# Antibody Fv designs against ParE

Target, the plasmid stabilization system protein ParE from Pedobacter: MEIKWNKLAVKQLLDAIQYLEDNELFAYAEKIEKEILSKIKSLPKTSQIYQLDRLKKKNNGDFHAFEVDRYRISYRKMPKEIRILRIRHSSRRPFTR

Starting Fv, numbered sequentially along each chain: VH: EVQLVESGGGLVQPGGSLRLSCAASGFSILFRPMHWVRKAPGKGLEWVARIKPHDGDTRYADSVKGRFTISADTSKNTAYLQMNSLRAEDTAVYYCSRDYGRRRPHFAYWGQGTLVTVSS VL: DIQMTQSPSSLSASVGDRVTITCRASQDIGNGLAWYQEKPGKAPKLLIYSADKLQSGVPSRFSGSRSGTDFTLTISSLQPEDFATYYCQQHSPDGITFGQGTKVEIK

A model of the two together, with the target as the first chain:
């Protein structure tokens, strides 16, 4: 099972790291990056079911999300692929559409 | 913990080529710009090159443009410096480094360095 | 292309002395300056970033300041482990350059 990233998800993680580092939270930025990437890396092997992404309008059971601290990671689990869709801070405005 | 390990240095004749590797652990290079910085004997630090692995954007110092190529393999979490048409002034210890941020490259993490000697 | 003029090129000092090293940028670089310590056989170590921010794990005797395009590294009370070469490094849209270095030696 292969992990793939939407361009938006890559940009959102890069922006999150940049925001933390612009505010001089370097140790926290590294911790959050490590934890997010570690959980993503474990997705193909885990039998654990993360929450369905309730913000996804048409969720047929493929769309899941989990949180690391205040960051919400949304992904789609498919037979041969896990696709990382979005990474957003929970105190920011929700992604519309 | 963040670690950077350089390899591939050695003795080479003028006009020759070497490929340096920087194996990273404790973070993903996909999300962090990777840099090469060198220190020649009796000289100061000189920035050499940078790559942003997520989009492949590269920058080079004028002293190495056209001769050196920086690249990254995110599946191996490794950055590379291909050095061609080597000259005596390229003799240096080569360090790879990761900066803290995409906008303000300040080099908090360094490898141990790998020595390149260009001599006949 | 931004020139960094670092001075002095070397200085002699005793343990306990206050040491001041300066870098001047050829144009406005904002706070885009860092300071490094380099010892023979070891990788450079980041001391100060964003002109005046102390890197985690660096002793508080190190401090940085900015006045316009002039940047200063100060060691308030020199310790034996502080004998080294110090470099400033600028970051701007035009690129990345280091100063030529300042060697701090035992008097």
């Amino acid at each position: 099972m292969e992990i793939k990233w939407n361009k938006l998800a890559v940009k959102q993680l890069l922006d999150a790291i940049q925001y933390l580092e612009d505010n001089e939270l370097f140790a926290y930025a590294e911790k959050i990056e490590k934890e997010i990437l570690s959980k993503i890396k474990s997705l193909p092997k885990t039998s654990q079911i993360y929450q369905l992404d309730r913000l996804k309008k048409k969720n047929n059971g493929d769309f899941h999300a989990f949180e690391v601290d205040r960051y919400r990671i949304s992904y789609r689990k498919m037979p041969k692929e896990i696709r990382i869709l979005r990474i957003r801070h929970s105190s920011r405005r929700p992604f519309t559409r | 913990e963040v670690q950077l390990v350089e390899s591939g240095g050695g003795l080479v004749q003028p006009g020759g080529s070497l490929r340096l590797s920087c194996a990273a652990s404790g973070f993903s290079i996909l999300f962090r710009p990777m840099h090469w910085v060198r220190k020649a004997p009796g000289k100061g630090l000189e920035w050499v090159a940078r790559i942003k692995p997520h989009d492949g954007d590269t920058r080079y110092a004028d002293s190495v443009k056209g001769r050196f190529t920086i690249s990254a393999d995110t599946s191996k979490n490794t950055a590379y410096l291909q050095m061609n048409s080597l000259r005596a002034e390229d003799t240096a210890v080569y360090y790879c480094s990761r900066d803290y941020g995409r906008r303000r490259p300040h080099f908090a993490y360094w490898g141990q360095g790998t020595l390149v000697t260009v001599s006949s | 292309d931004i020139q960094m003029t670092q001075s002095p090129s070397s200085l002699s000092a005793s343990v306990g002395d206050r040491v001041t090293i300066t870098c001047r940028a050829s144009q406005d670089i904002g706070n885009g300056l860092a300071w490094y310590q380099e010892k023979p056989g070891k990788a450079p170590k980041l001391l100060i970033y964003s002109a005046d921010k102390l890197q985690s794990g660096v002793p508080s005797r190190f401090s940085g300041s900015r006045s316009g395009t002039d940047f200063t590294l100060t060691i308030s009370s020199l310790q034996p482990e502080d004998f080294a070469t110090y470099y400033c490094q600028q970051h701007s849209p035009d690129g990345i350059t280091f100063g030529q270095g300042t060697k701090v030696e035992i008097k």

All structures and binding outcomes here are computed predictions, not measurements.

Mutant 1. With VH p.Ser28Thr + p.Tyr100Phe + p.Arg102Lys in place, predicted binding is weaker than for the running best, the starting design. These are conservative swaps in CDR-H1 and CDR-H3. Neither design docks reliably, so contacts cannot explain the drop.

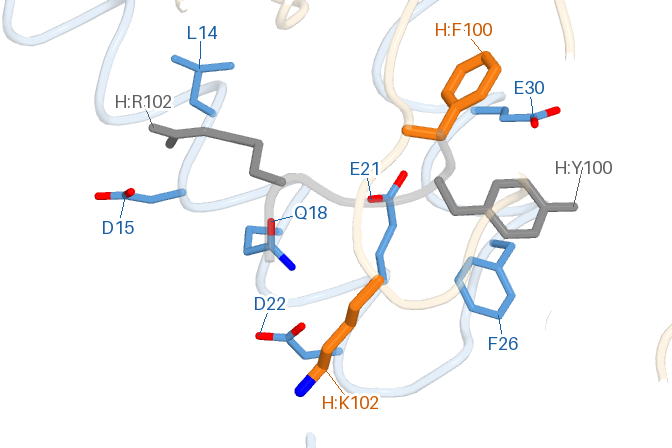
VH p.Tyr100Phe + p.Arg102Lys near target Leu14, Gln18, Glu21, Asp22 and Phe26, with old side chains gray, new ones orange and target residues blue. Only one of the repeated predictions is pictured each time, with dashes for its possible hydrogen bonds; the text counts only contacts that most of the models share.

Mutant 2. For VH p.Gly101Ser, the call is that predicted binding is about flat. The starting design has no dependable contacts to compare, while this CDR-H3 serine hydrogen-bonds to target Glu21 and rests against Phe26. That brings no clear gain, and the glycine stays.

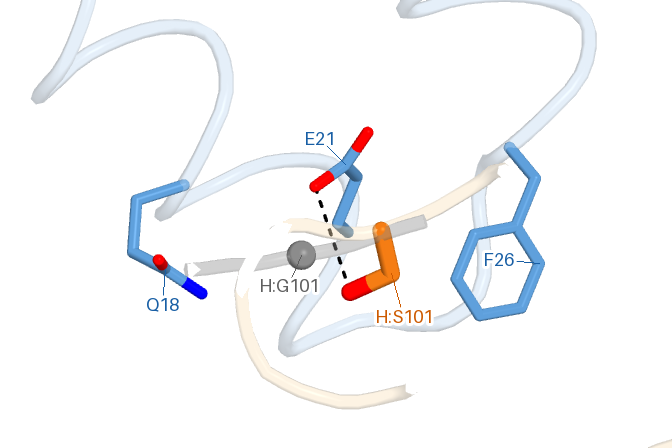
VH p.Gly101Ser with target Gln18, Glu21 and Phe26.

Mutant 3. The VH p.His54Leu + p.Tyr100Arg pair boosts predicted affinity. The Fv now settles on the target, with VH Leu54 (CDR-H2) grazing target Val10 and VH Arg100 (CDR-H3) lying against target Phe26. Arginine may suit an aromatic ring flanked by acidic residues, but neither mutation is tested alone. Both are carried forward.

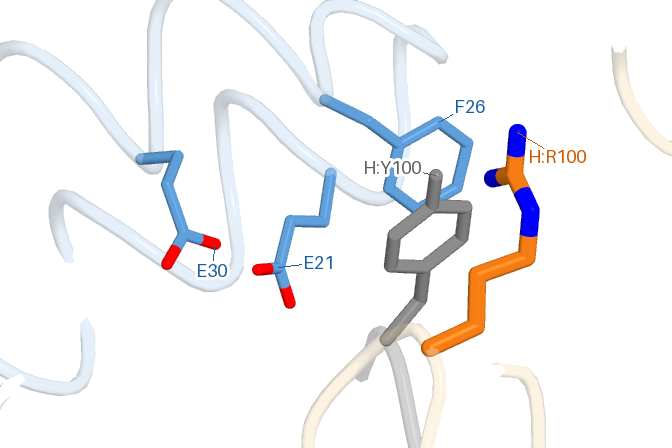
VH p.Tyr100Arg with target Glu21, Phe26 and Glu30.

Mutant 4. With VH p.Arg102Thr, the binder likely ranks far below the running best. The CDR-H3 arginine lies along target Leu14 and Ile17, forms a salt bridge with Glu33 and makes a backbone hydrogen bond to Glu21. Threonine is short and uncharged, which probably explains why the mutant has no reliable pose.

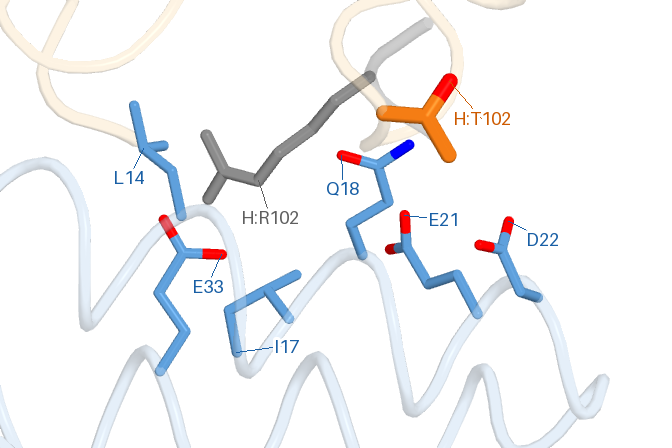
VH p.Arg102Thr with target Leu14, Ile17, Glu21 and Glu33.

Mutant 5. If VH p.Ser28Asn + p.Arg103Thr is introduced, the predicted verdict for binding is impairment. VH Ser28 only brushes target Leu37, whereas VH Arg103 in CDR-H3 contacts target Gln18 and pairs with Asp22. The mutant's placement is uncertain. The lost salt bridge is a plausible cause, though the two mutations are not separated.

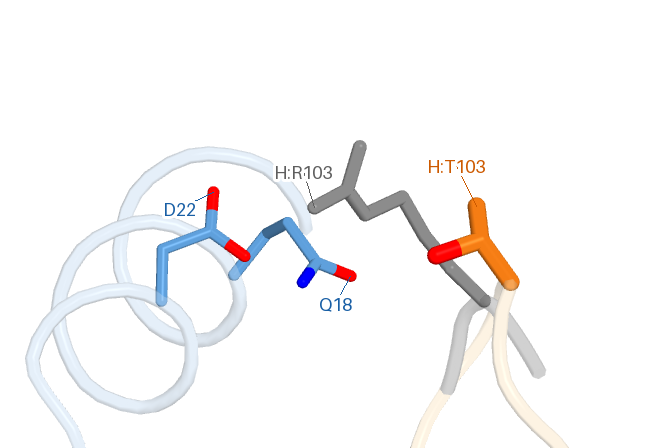
VH p.Arg103Thr laid onto the earlier design's pose, with target Gln18 and Asp22.

Mutant 6. With VL p.Lys53Tyr in place, modelled binding is weaker than for the running best. The CDR-L2 lysine sits against Glu24, in a target loop, and forms a salt bridge with it. Tyrosine leaves no trustworthy pose, suggesting that its bulk cannot stand in for the charge.

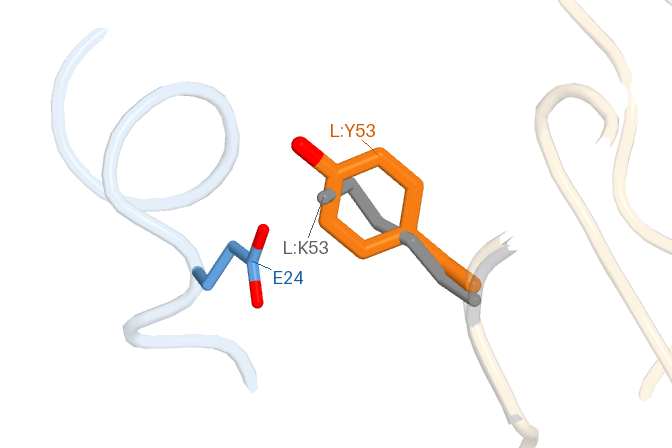
VL p.Lys53Tyr laid onto the earlier design's pose, with target Glu24.

Mutant 7. The call for VH p.Phe31Leu + p.Arg32His + p.Arg104His is that predicted binding is sharply up. In CDR-H1, Phe31 contacts target Trp5, Leu13, Leu14 and Leu37, while Leu31 reaches Leu13, Leu14 and Glu33. VH Arg32 forms salt bridges with target Glu21, Glu30 and Glu33, while His32 touches and hydrogen-bonds to Glu33 alone. VH position 104 makes no lasting contact either way. The pose shifts: VH Val2 meets target Glu30, VH Ser28 gains a backbone hydrogen bond to Glu33, VH Arg98 switches from Glu30 to Glu21, and VH Arg102 leaves Leu14 and Ile17. The gain may reflect this reseating, and all three mutations are kept.

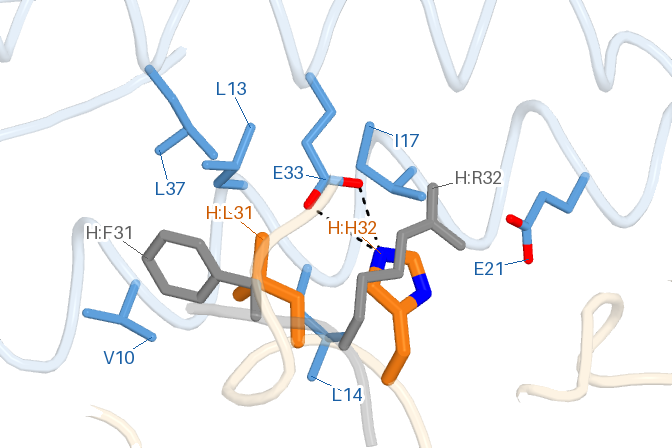
VH p.Phe31Leu + p.Arg32His with target Leu13, Leu14, Glu21, Glu33 and Leu37.

Mutant 8. The VH p.Leu31Ile mutation leaves predicted affinity about the same. Isoleucine keeps target Leu13 and Leu14 and trades Glu33 for Val10. Elsewhere, VH Arg103 loses a backbone hydrogen bond to target Asp22, VH His106 leaves Phe26, and VL Tyr49 stops packing against Glu24. The two similarly sized side chains seem to serve equally, and leucine stays.

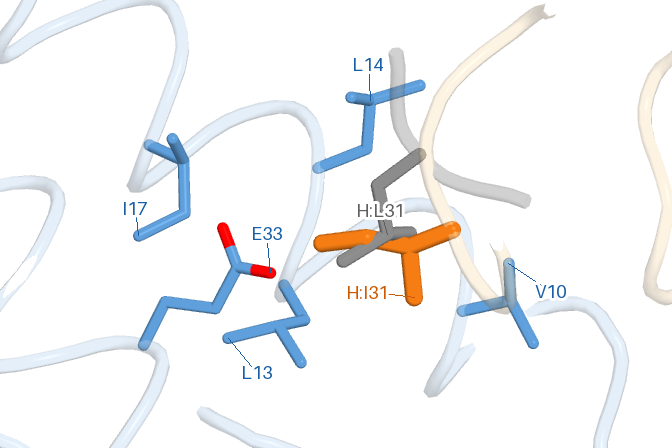
VH p.Leu31Ile with target Val10, Leu13, Leu14 and Glu33.

Mutant 9. With VL p.Tyr49Asp, the binder is expected to rank far below the running best. This framework tyrosine hydrogen-bonds to target Glu24 and nestles against both Glu24 and Phe26. Aspartate gives no dependable pose, probably because it removes the ring and sets a negative charge beside a glutamate.

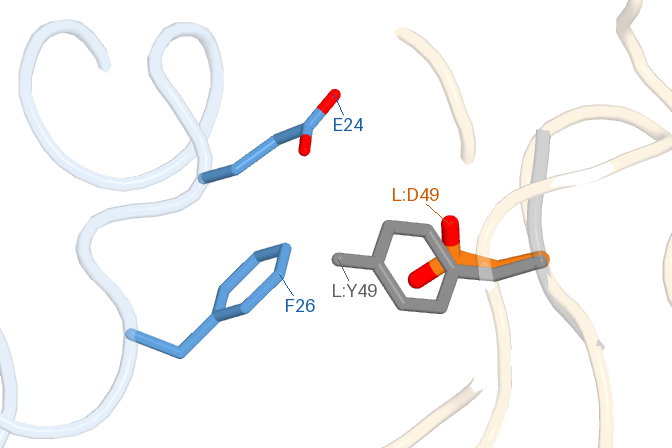
VL p.Tyr49Asp laid onto the earlier design's pose, with target Glu24 and Phe26.

Mutant 10. If VH p.Arg100Lys + VL p.Tyr49Phe is introduced, the computed verdict is severe impairment. Both original residues lean on target Phe26, and the mutant cannot be placed with confidence. Lysine lacks arginine's flat guanidinium group, and phenylalanine lacks the hydroxyl for bonding to target Glu24. Either loss could be responsible.

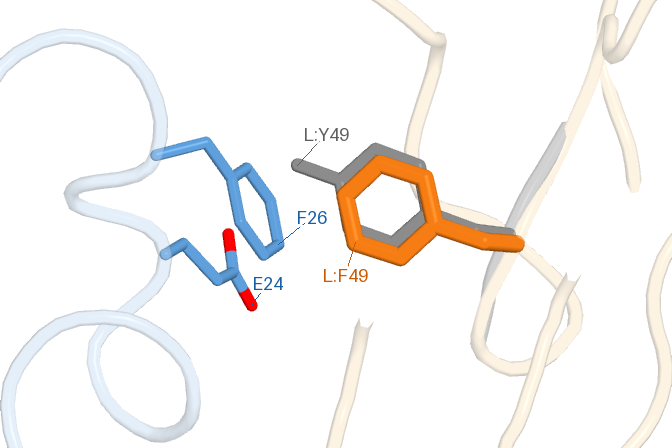
VL p.Tyr49Phe laid onto the earlier design's pose, with target Glu24 and Phe26.

Mutant 11. With VH p.Arg100Tyr + p.Arg103Asn in place, predicted binding is much weaker than for the running best. Tyr100 contacts target Glu21 instead of Phe26. Asn103 just skims target Gln18, whereas Arg103 packs against Asp22 and makes backbone hydrogen bonds with it. The Fv moves, bringing VH Leu54 to target Trp5 but breaking the links from VH Val2, Ser28 and Gly101 to target Glu30, Glu33 and Glu21. Removing two positive charges from an acidic surface probably contributes.

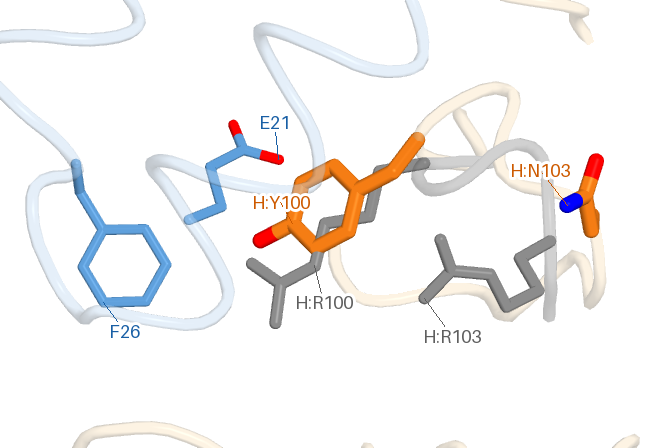
VH p.Arg100Tyr + p.Arg103Asn with target Glu21 and Phe26, the old binder laid onto the new pose.

Mutant 12. For VL p.Tyr49Ile, the call is that modelled binding is steeply down. Isoleucine holds none of the tyrosine's contacts with target Glu24 and Phe26. The pose shifts, VH Arg98 returns from target Glu21 to Glu30, and VH Val2 and Ser28 lose their contacts. Hydrophobicity alone appears insufficient here, and the position seems to need tyrosine's reach and perhaps its hydroxyl.

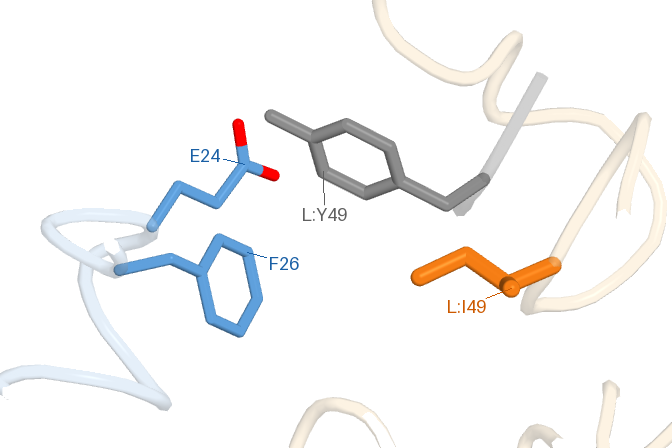
VL p.Tyr49Ile with target Glu24 and Phe26.

Mutant 13. The VH p.Leu31Phe + p.Arg103Asn pair badly compromises predicted affinity. In the running best, Leu31 touches target Leu13, Leu14 and Glu33, and Arg103 holds target Asp22. The mutant has no reliable pose. It shares Asn103 with mutant 11, which casts suspicion on that mutation without isolating it.

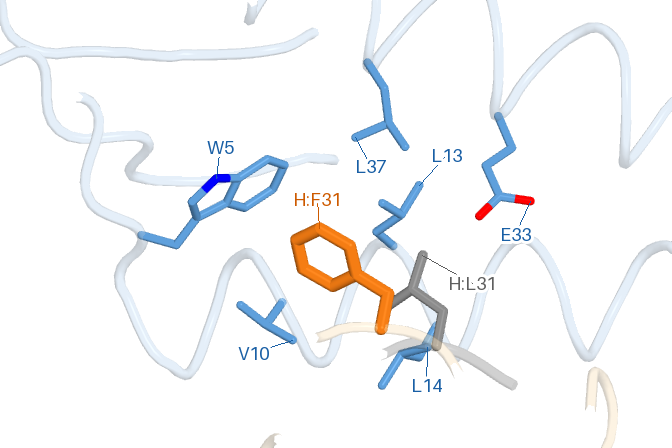
VH p.Leu31Phe with target Trp5, Val10, Leu13, Leu14, Glu33 and Leu37.

Mutant 14. With VH p.Leu31Phe alone, the binder likely ranks above the running best. The ring keeps target Leu13 and Leu14, gives up Glu33, and adds Trp5, Val10, Ile17 and Leu37, apparently filling this hydrophobic patch better than leucine or isoleucine. It is carried forward. The result points to Asn103 as the liability in mutant 13, and to one or both histidines as the source of the gain in mutant 7.

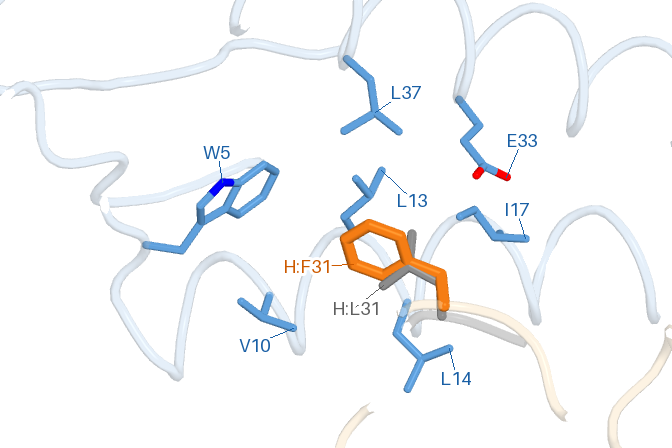
VH p.Leu31Phe with target Trp5, Val10, Leu13, Leu14, Ile17 and Leu37.

Mutant 15. If VH p.His106Tyr + p.Tyr109Asn + VL p.Gly95Leu is introduced, the predicted verdict is heavy impairment. In CDR-H3, His106 rests on target Phe26, and Tyr109 packs against and hydrogen-bonds to target Glu30. VL Gly95 in CDR-L3 has no stable contact. The mutant does not dock convincingly, and the cost cannot be assigned to any one mutation.

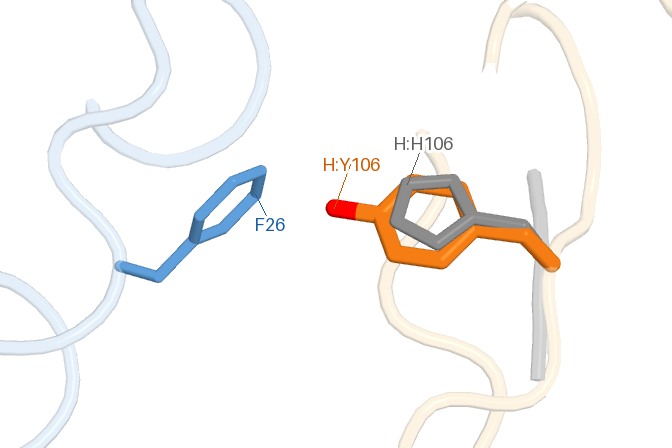
VH p.His106Tyr laid onto the earlier design's pose, with target Phe26.

The best design overall is mutant 14, which differs from the start by VH p.Arg32His + p.His54Leu + p.Tyr100Arg + p.Arg104His. It is predicted to bind far better than the start, with a moderately confident interface.

Final sequence: VH: EVQLVESGGGLVQPGGSLRLSCAASGFSILFHPMHWVRKAPGKGLEWVARIKPLDGDTRYADSVKGRFTISADTSKNTAYLQMNSLRAEDTAVYYCSRDRGRRHPHFAYWGQGTLVTVSS VL: DIQMTQSPSSLSASVGDRVTITCRASQDIGNGLAWYQEKPGKAPKLLIYSADKLQSGVPSRFSGSRSGTDFTLTISSLQPEDFATYYCQQHSPDGITFGQGTKVEIK

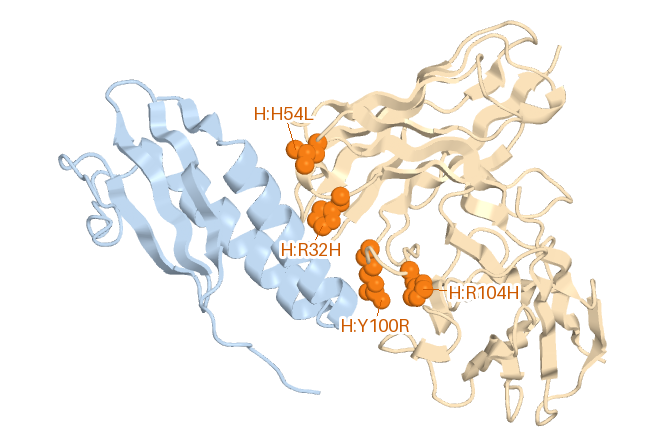
The final complex, with the target pale blue, the binder pale orange and side chains that differ from the start as orange spheres.

Against ParE, the predictions favor a large aromatic residue at VH 31 to cover the hydrophobic patch around target Leu13 and Leu14. Along the acidic helical surface, they favor arginine at VH 102 and 103, near target Gln18 and Asp22. At the target's Glu24 loop and neighboring Phe26, they favor tyrosine at VL 49, lysine at VL 53 and probably arginine at VH 100.

The model also draws support from VH Arg98 and Gly101 at target Glu21, VH Ser28 and His32 at Glu33, VH His106 at Phe26, VH Val2 and Tyr109 at Glu30, and VH Glu1 at Lys34, although their individual value is not established.

The predictions argue against short neutral residues at VH 102 and 103, acidic or aliphatic replacements at VL 49, and removing the charge at VL 53. More positive charge is not always favored, however, since the large predicted gain comes with histidine replacing arginine at VH 32 and 104.